# Side-chain replacements in a nanobody against a bacterial DNA-binding protein

The target was a DNA-binding protein from Gammaproteobacteria, possibly a single domain of it: MSVSESISGKYGPLLSLQELAEILHRSPDGLRIALRGEQAYAKKLNSTKVKIGRRIYFSTPAIARLISDEFLGGVVNEAS

The starting binder was a nanobody: EVQLVESGGGLVQAGGSLRLSCVASGIIDDDTRLAWYRQPPGNERDWVATIIDDITLYADSVKGRFTVSRDNAKNTLYLQMNSLEPEDTATYYCWDNDRRIWGQGTLVTVSS

Structure prediction before any mutation:
């Protein structure tokens, strides 16, 4: 099961800010503040945004891709 | 405060159909992300379908068999389930993302 399939199974194809914060193990307010910055991390996450109506969501496939790339570099620290 | 109430669950044979309803006690608008999830016995809750505005999205396992729809005048979300399989057996929940509320669930049992 891919990272994308695992996230989609639990959250579906679109993530709210709060759902993304859950996935990233961050507080929603902390994530909101971080996304206002100009750091590479913030730019990558902001590039996954999808506006539907007046709401902003994050694309699950795009987030899964970013997590796979960053987890290759940092997953060892989070492994059991 | 808004509450969600699902109905329409029951026992049905494989190949059959059911239509689930989710009635909200408050106003639902086009911008609200509304979704159906299901929890099979002994498993975690899985996403089934989402509707935002006129956009509908489906899990691969139900695509082509299930149809989500909404009637804003009645504050009601629907799930039409056709060609049901035993693997569709679960408690089905509706979800309002903006208010972060779940309904109570309605049990669907599909017998072979």
């Amino acid at each position: 099961m891919s990272v994308s399939e695992s996230i989609s199974g639990k959250y579906g194809p679109l993530l709210s800010l709060q759902e993304l914060a859950e996935i990233l193990h961050r507080s929603p307010d902390g994530l909101r503040i971080a996304l206002r910055g100009e750091q590479a991390y913030a730019k990558k996450l902001n590039s996954t945004k999808v506006k539907i109506g007046r709401r902003i969501y994050f694309s699950t496939p795009a987030i899964a891709r970013l997590i796979s790339d960053e987890f290759l570099g940092g997953v060892v620290n989070e492994a059991s | 405060e808004v509450q969600l109430v699902e109905s329409g669950g029951g026992l049905v044979q494989a190949g059959g159909s059911l239509r689930l309803s989710c009635v909200a006690s408050g106003i639902i608008d086009d911008d609200t992300r509304l979704a159906w999830y299901r929890q099979p016995p002994g498993n975690e809750r899985d996403w089934v379908a989402t509707i935002i505005d006129d956009i509908t999205l489906y899990a691969d396992s139900v695509k082509g068999r299930f149809t989500v729809s909404r009637d804003n005048a009645k504050n009601t979300l629907y799930l039409q389930m056709n060609s049901l399989e035993p693997e569709d057996t679960a408690t089905y929940y509706c979800w309002d993302n903006d208010r972060r509320i779940w309904g109570q669930g309605t049990l669907v049992t599909v017998s072979s």

The target site comprised helical residues (S8–Y11, Q18, E19, E22), loops (G12–S16, G53, R54) and strand residues (I52, R55, Y57). Numbering is sequential along each chain and follows no antibody scheme. Every structure and outcome here was predicted, and none was measured. Each round made replacements in the best design so far and was compared with it.

## Round 1: R33H

R33, in the binder's CDR1, formed a salt bridge with target E19, hydrogen-bonded to the target L14 backbone and lay against target Y57. With R33H, the model found binding about as likely, and the starting design was retained. Histidine lost the first two interactions but hydrogen-bonded to target Y57, which may have compensated.

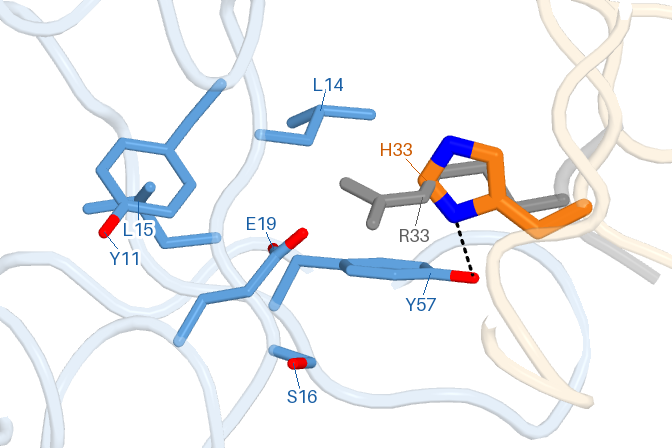
R33H near target L14, E19 and Y57, with the old side chain gray, the new one orange and target residues blue. Each close-up shows one of several predicted models, with close polar atoms joined by dashes; a bond that most other predictions lack is treated as absent in the text.

## Round 2: R33K

The same arginine, contacting target L14, E19 and Y57, became lysine. This design was far more likely to bind, by the model, and R33K was carried forward. Lysine kept those contacts and added hydrogen bonds to the backbone at target Y11 and Y57, while binder D29 and D31 gained salt bridges to target R55. A slimmer cation probably let CDR1 settle more favorably.

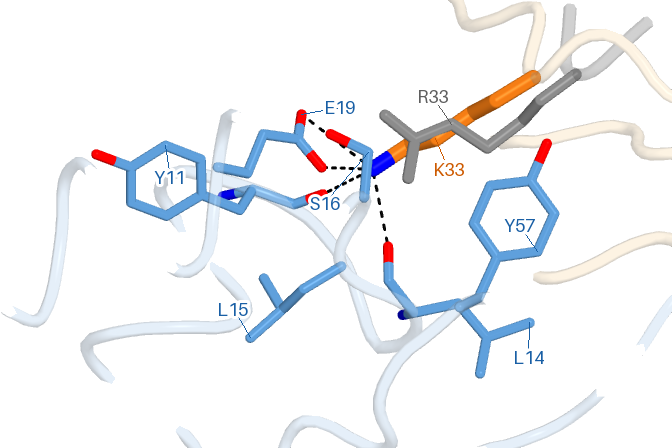
R33K with target Y11, L14, E19 and Y57.

## Round 3: D31N, N97G

Binder D31 paired with target R54 and R55 and made backbone hydrogen bonds there and at target Y57. N97, in CDR3, hydrogen-bonded to target S16. Replacing both made predicted binding far less likely, and the pair was discarded. The model could not place the binder reliably. Removing an acid beside the arginines was a plausible cause, although glycine may also have loosened CDR3.

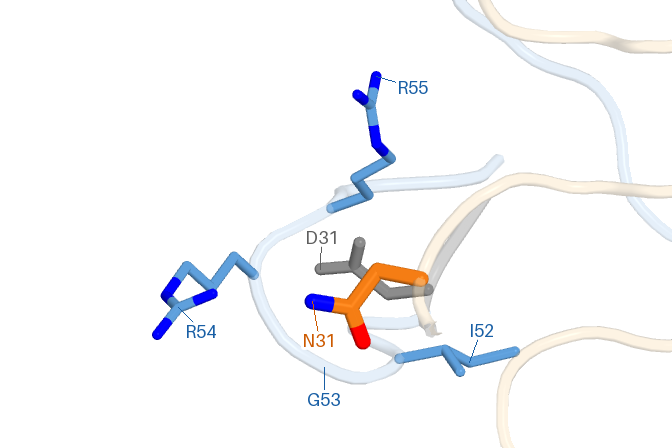
D31N beside target R54 and R55.

## Round 4: D31T, I52L, N97Y, R100F

Binder D31 and N97 had the contacts just described. Binder I52, in CDR2, rested on target I52 and Y57, while R100, in CDR3, met target Q18 and E22. The model rated this variant far less likely to bind, and it was dropped. No dependable complex emerged. Lost charges at both ends of the interface may have mattered, but the replacements could not be separated.

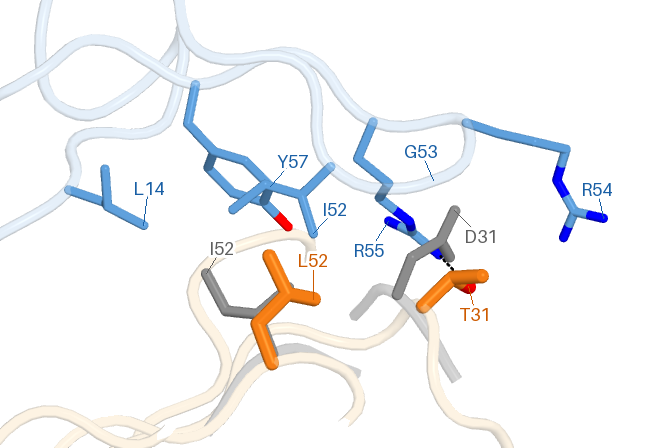
D31T and I52L among target I52, R54, R55 and Y57.

## Round 5: D53E, L57F

In CDR2, binder D53 only grazed target I52, and L57 lay on target P13 and L14. Together the replacements raised the modelled likelihood of binding, and both were kept. Glutamate now reached across to target I52, while phenylalanine retained leucine's partners. The longer chain, the broader nonpolar surface or both may have improved the fit.

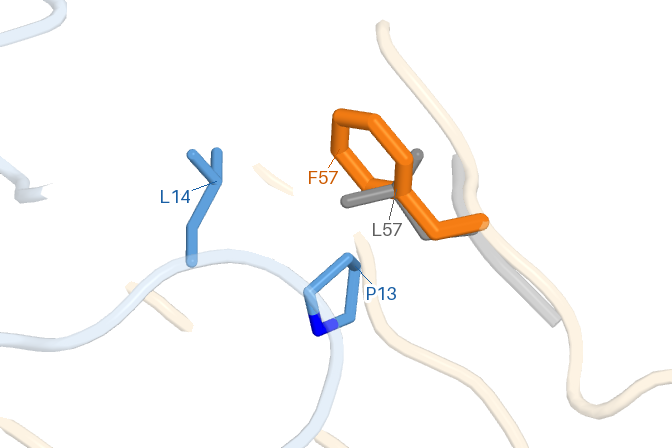
L57F against target P13 and L14.

## Round 6: K33I

Binder K33 engaged target Y11, L14, E19 and Y57. Isoleucine left the design far less likely to bind in the model, so lysine stayed. The binding arrangement became uncertain. Unlike arginine, histidine and lysine, isoleucine has no side-chain hydrogen-bond donor, which probably left the target's polar groups unsatisfied.

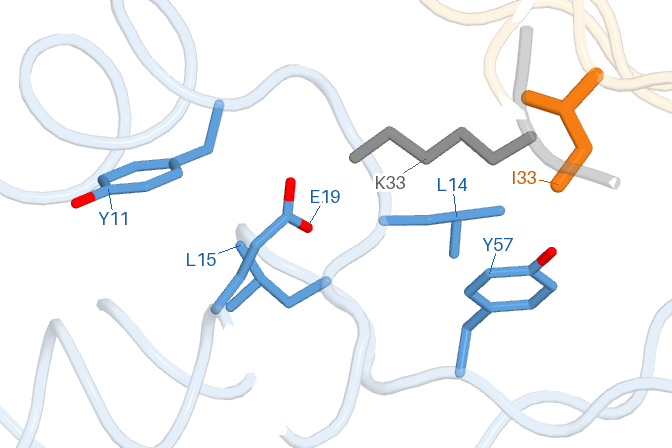
K33I with target Y11, L14, E19 and Y57.

## Round 7: I52V, N97D

Binder I52 touched target I52 and Y57, and N97 hydrogen-bonded to target S16. The model judged binding more likely after these replacements, which entered the best design so far. Valine still touched target I52. Aspartate kept the hydrogen bond but sat near the like charge of target E19, and binder K33 lost its bond to target Y11. These contacts did not explain the gain.

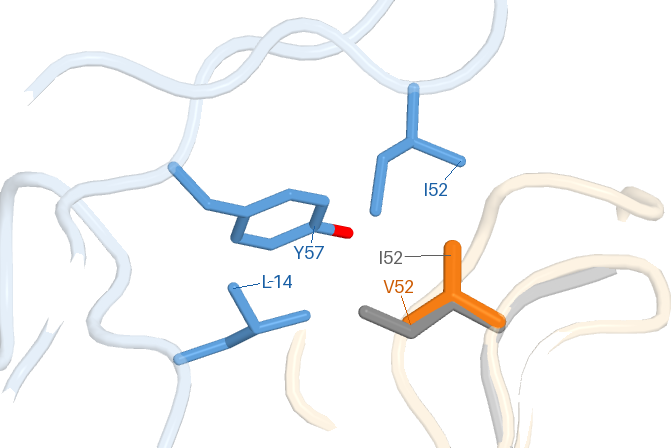
I52V near target L14, I52 and Y57.

## Round 8: D29T, T32Q, K33R, E53D

Binder D29 paired with target R54 and R55, T32 hydrogen-bonded to target R55, K33 engaged target L14, E19 and Y57, and E53 contacted target I52 and G53. Binding became less likely, by the model, and the set was rejected. T29 had no stable partner, Q32 and D53 made only marginal contact, and R33 lacked lysine's backbone bond to target Y57. Binder D31 also lost target R54. These scattered losses apparently outweighed a new salt bridge from binder E44 to target K10.

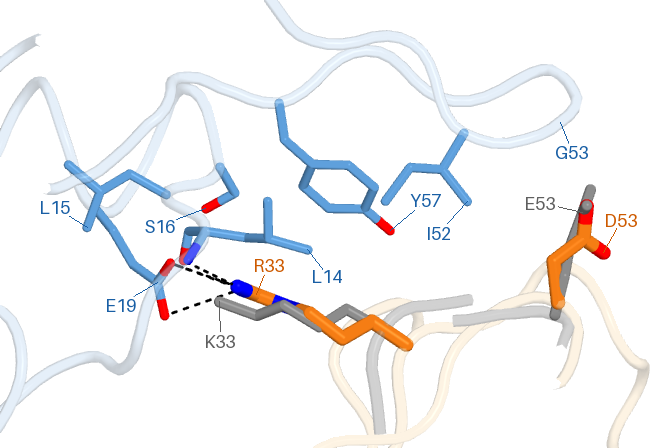
K33R and E53D with target L14, E19, I52, G53 and Y57.

## Round 9: D29T, D31E

Both binder aspartates formed salt bridges with target R54 and R55. Replacing them left the predicted likelihood of binding essentially unchanged, and the variant was not adopted. Threonine disengaged, but glutamate still paired with both arginines. An acid at position 31 therefore seemed sufficient without another at 29.

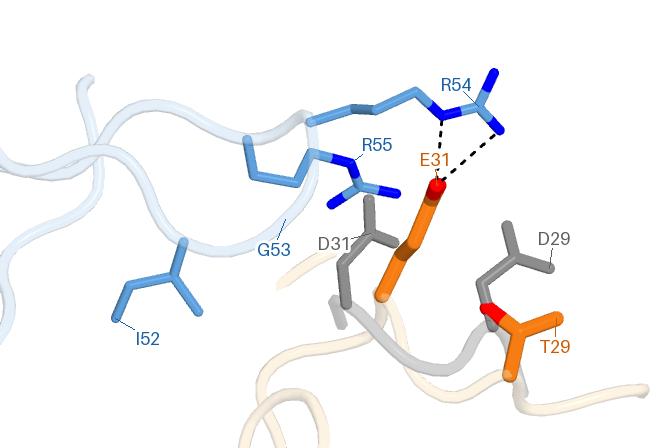
D31E and D29T beside target R54 and R55.

## Round 10: D31F, F57Y, D97N, R100N

Binder D31 paired with the target arginines, F57 covered target P13 and L14, D97 bonded to target S16, and R100 met target Q18 and E22. The model considered the result far less likely to bind, and nothing was retained. Binder Y57 and N97 preserved their partners, whereas F31 merely leaned on target R54 and N100 lost steady contact. The missing salt bridges were the likeliest explanation.

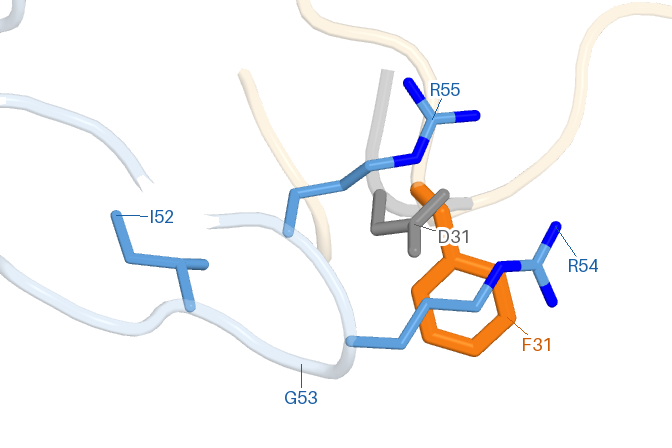
D31F near target R54 and R55.

## Round 11: D31H, D97I

Here D31, facing target R54 and R55, was replaced along with D97, the partner of target S16. The modelled chance of binding fell sharply, and both aspartates stayed. Histidine scarcely reached target R54, isoleucine found no lasting contact, and binder D29 lost its salt bridges. CDR1 seemed to lose its hold on the arginines, although either replacement could have contributed.

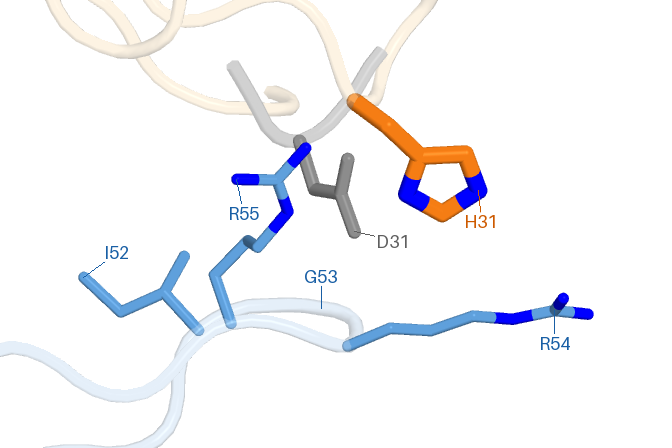
D31H with target R54 and R55.

## Round 12: D29T, D31E, T32N, I55Y

Binder D29, D31 and T32 all engaged target R55, the aspartates also reached target R54, and I55 in CDR2 rested on target I52. This combination was more likely to bind, by the model, and all four replacements were carried forward. E31 kept only its salt bridge to target R54, T29 and N32 had no steady contacts, and Y55 lay on target I52. Since D29T with D31E had been neutral, the gain pointed to T32N, I55Y or both, perhaps through the broader tyrosine ring.

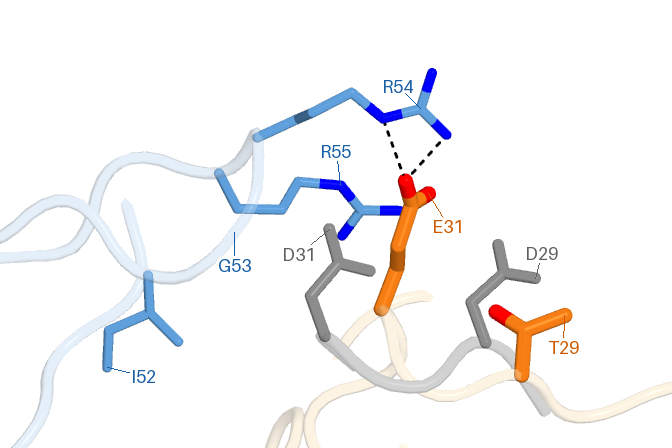
D31E and D29T near target G53, R54 and R55.

## Round 13: K33R, E53V

Binder K33 contacted target L14, E19 and Y57, while E53 lay along target I52 and G53. With both replaced, the model made binding far less likely, and the pair was set aside. Arginine matched lysine's contacts, but valine missed target G53, and binder E31 exchanged its salt bridge for other contacts. Arginine's bulk or valine's short reach may have shifted the interface.

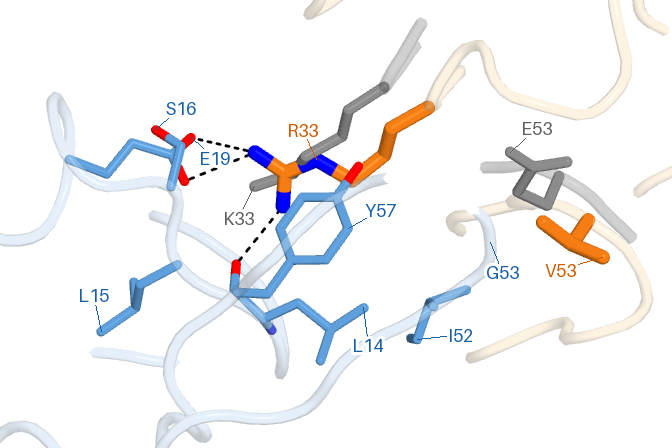
K33R and E53V among target L14, E19, I52, G53 and Y57.

## Round 14: E53L, R100K

Binder E53 touched target I52 and G53, and R100 lay against target Q18 while pairing with target E22. The replacements lowered the predicted likelihood of binding and were not kept. Leucine lost target G53, and lysine gave up the salt bridge for a hydrogen bond to target S16. Positive charge alone may not have sufficed at position 100, though E53L could equally have been responsible.

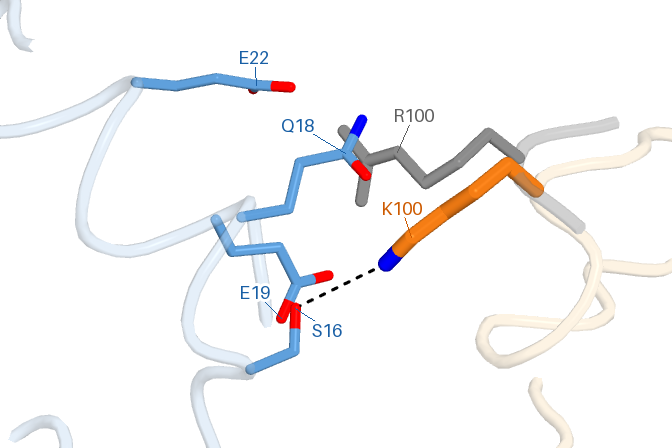
R100K with target S16, Q18, E19 and E22.

## Round 15: E31W, E53D

Binder E31 paired with target R54, and E53 contacted target I52 and G53. By the model, this variant was far less likely to bind, so both glutamates remained. Tryptophan made no stable contact, aspartate only brushed the target, and binder D98 lost its salt bridge to target R55. Weaker pairing with the arginines probably contributed.

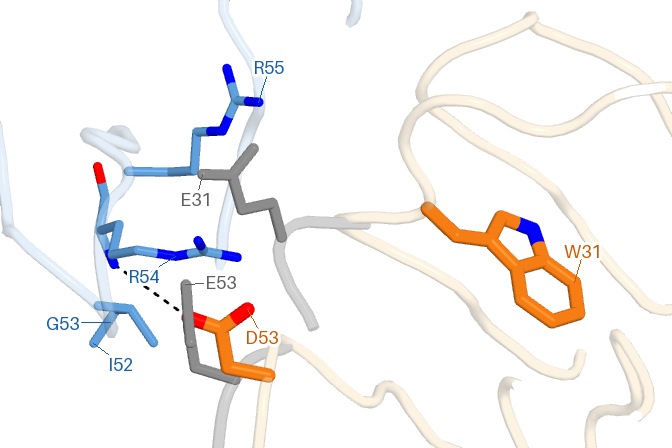
E53D and E31W near target I52, G53, R54 and R55.

## Round 16: K33R, E53D

These replacements restored the starting residues at K33, facing target L14, E19 and Y57, and E53, facing target I52 and G53. Predicted binding became far less likely, and the reversal was rejected. Arginine kept lysine's partners, but aspartate made little contact and binder D97 lost target S16. The result agreed with the earlier preferences for lysine and glutamate without separating them.

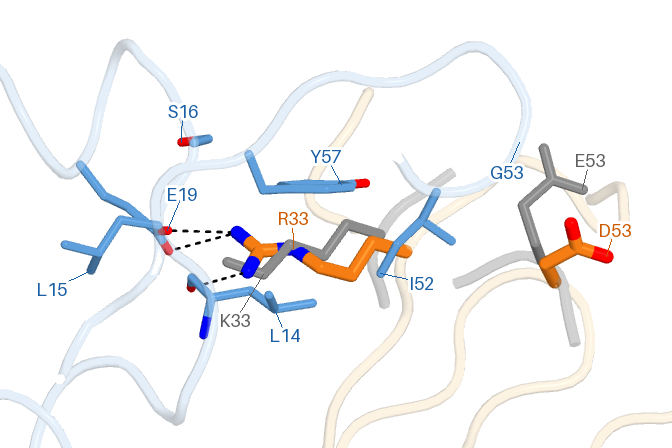
K33R and E53D beside target L14, E19, I52, G53 and Y57.

## Round 17: E31D, V52F, Y55F, R100M

Binder E31 paired with target R54, V52 touched target I52 and Y57, Y55 rested on target I52, and R100 met target Q18 and E22. The model found this design far less likely to bind, and it was discarded. Its placement was unreliable. Aspartate had served earlier at position 31, so crowding by F52 or loss of the arginine seemed more plausible causes.

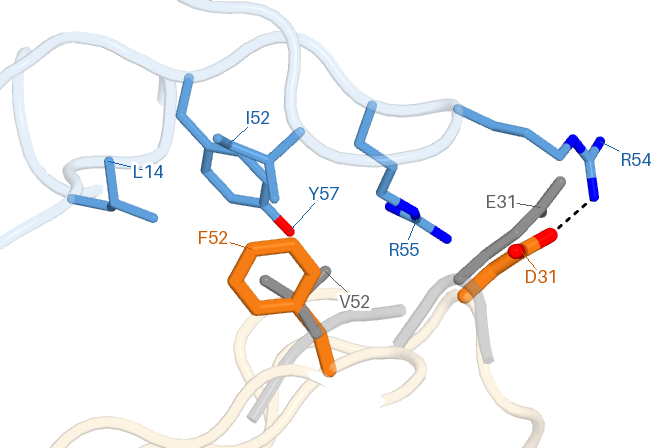
V52F and E31D with target I52, R54, R55 and Y57.

## The resulting design and the target's preferences

The best design overall came from round 12: EVQLVESGGGLVQAGGSLRLSCVASGIITDENKLAWYRQPPGNERDWVATIVEDYTFYADSVKGRFTVSRDNAKNTLYLQMNSLEPEDTATYYCWDDDRRIWGQGTLVTVSS

It carried D29T, D31E, T32N, R33K, I52V, D53E, I55Y, L57F and N97D. By the model, it was far more likely to bind than the starting nanobody, and its interface was predicted with confidence.

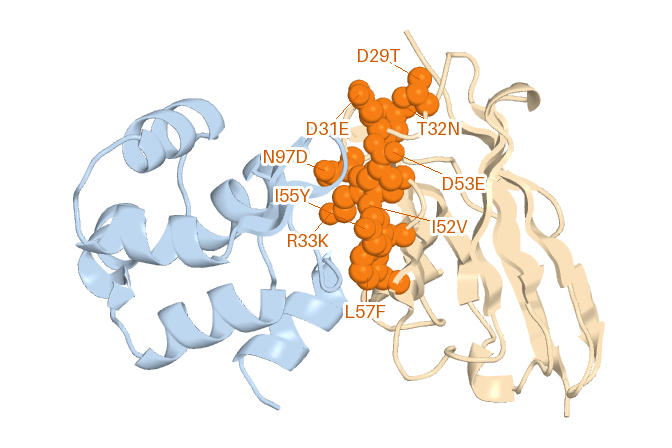
The final complex, with the target pale blue, the binder pale orange and side chains differing from the start as orange spheres.

The predictions favored complementary charges around a nonpolar patch. The clearest preference, tested in isolation, was for lysine at binder position 33, facing target E19 and the L14 backbone. Position 31 favored aspartate or glutamate opposite target R54, whereas the acid at 29 was dispensable. Binder D98 and R100 paired with target R55 and E22, and a polar residue at 97 bonded to target S16.

Around target I52, the favored combination was a compact V52, a long E53 and an aromatic Y55. Binder F57 covered target P13 and L14, while framework W47, never varied, lay over target Y11–P13 and bonded to the target G9 backbone.

The predictions argued against isoleucine at binder position 33 and, more tentatively because those replacements came in groups, against removing the acid at 31, replacing R100, or exchanging E53 for a shorter or nonpolar side chain.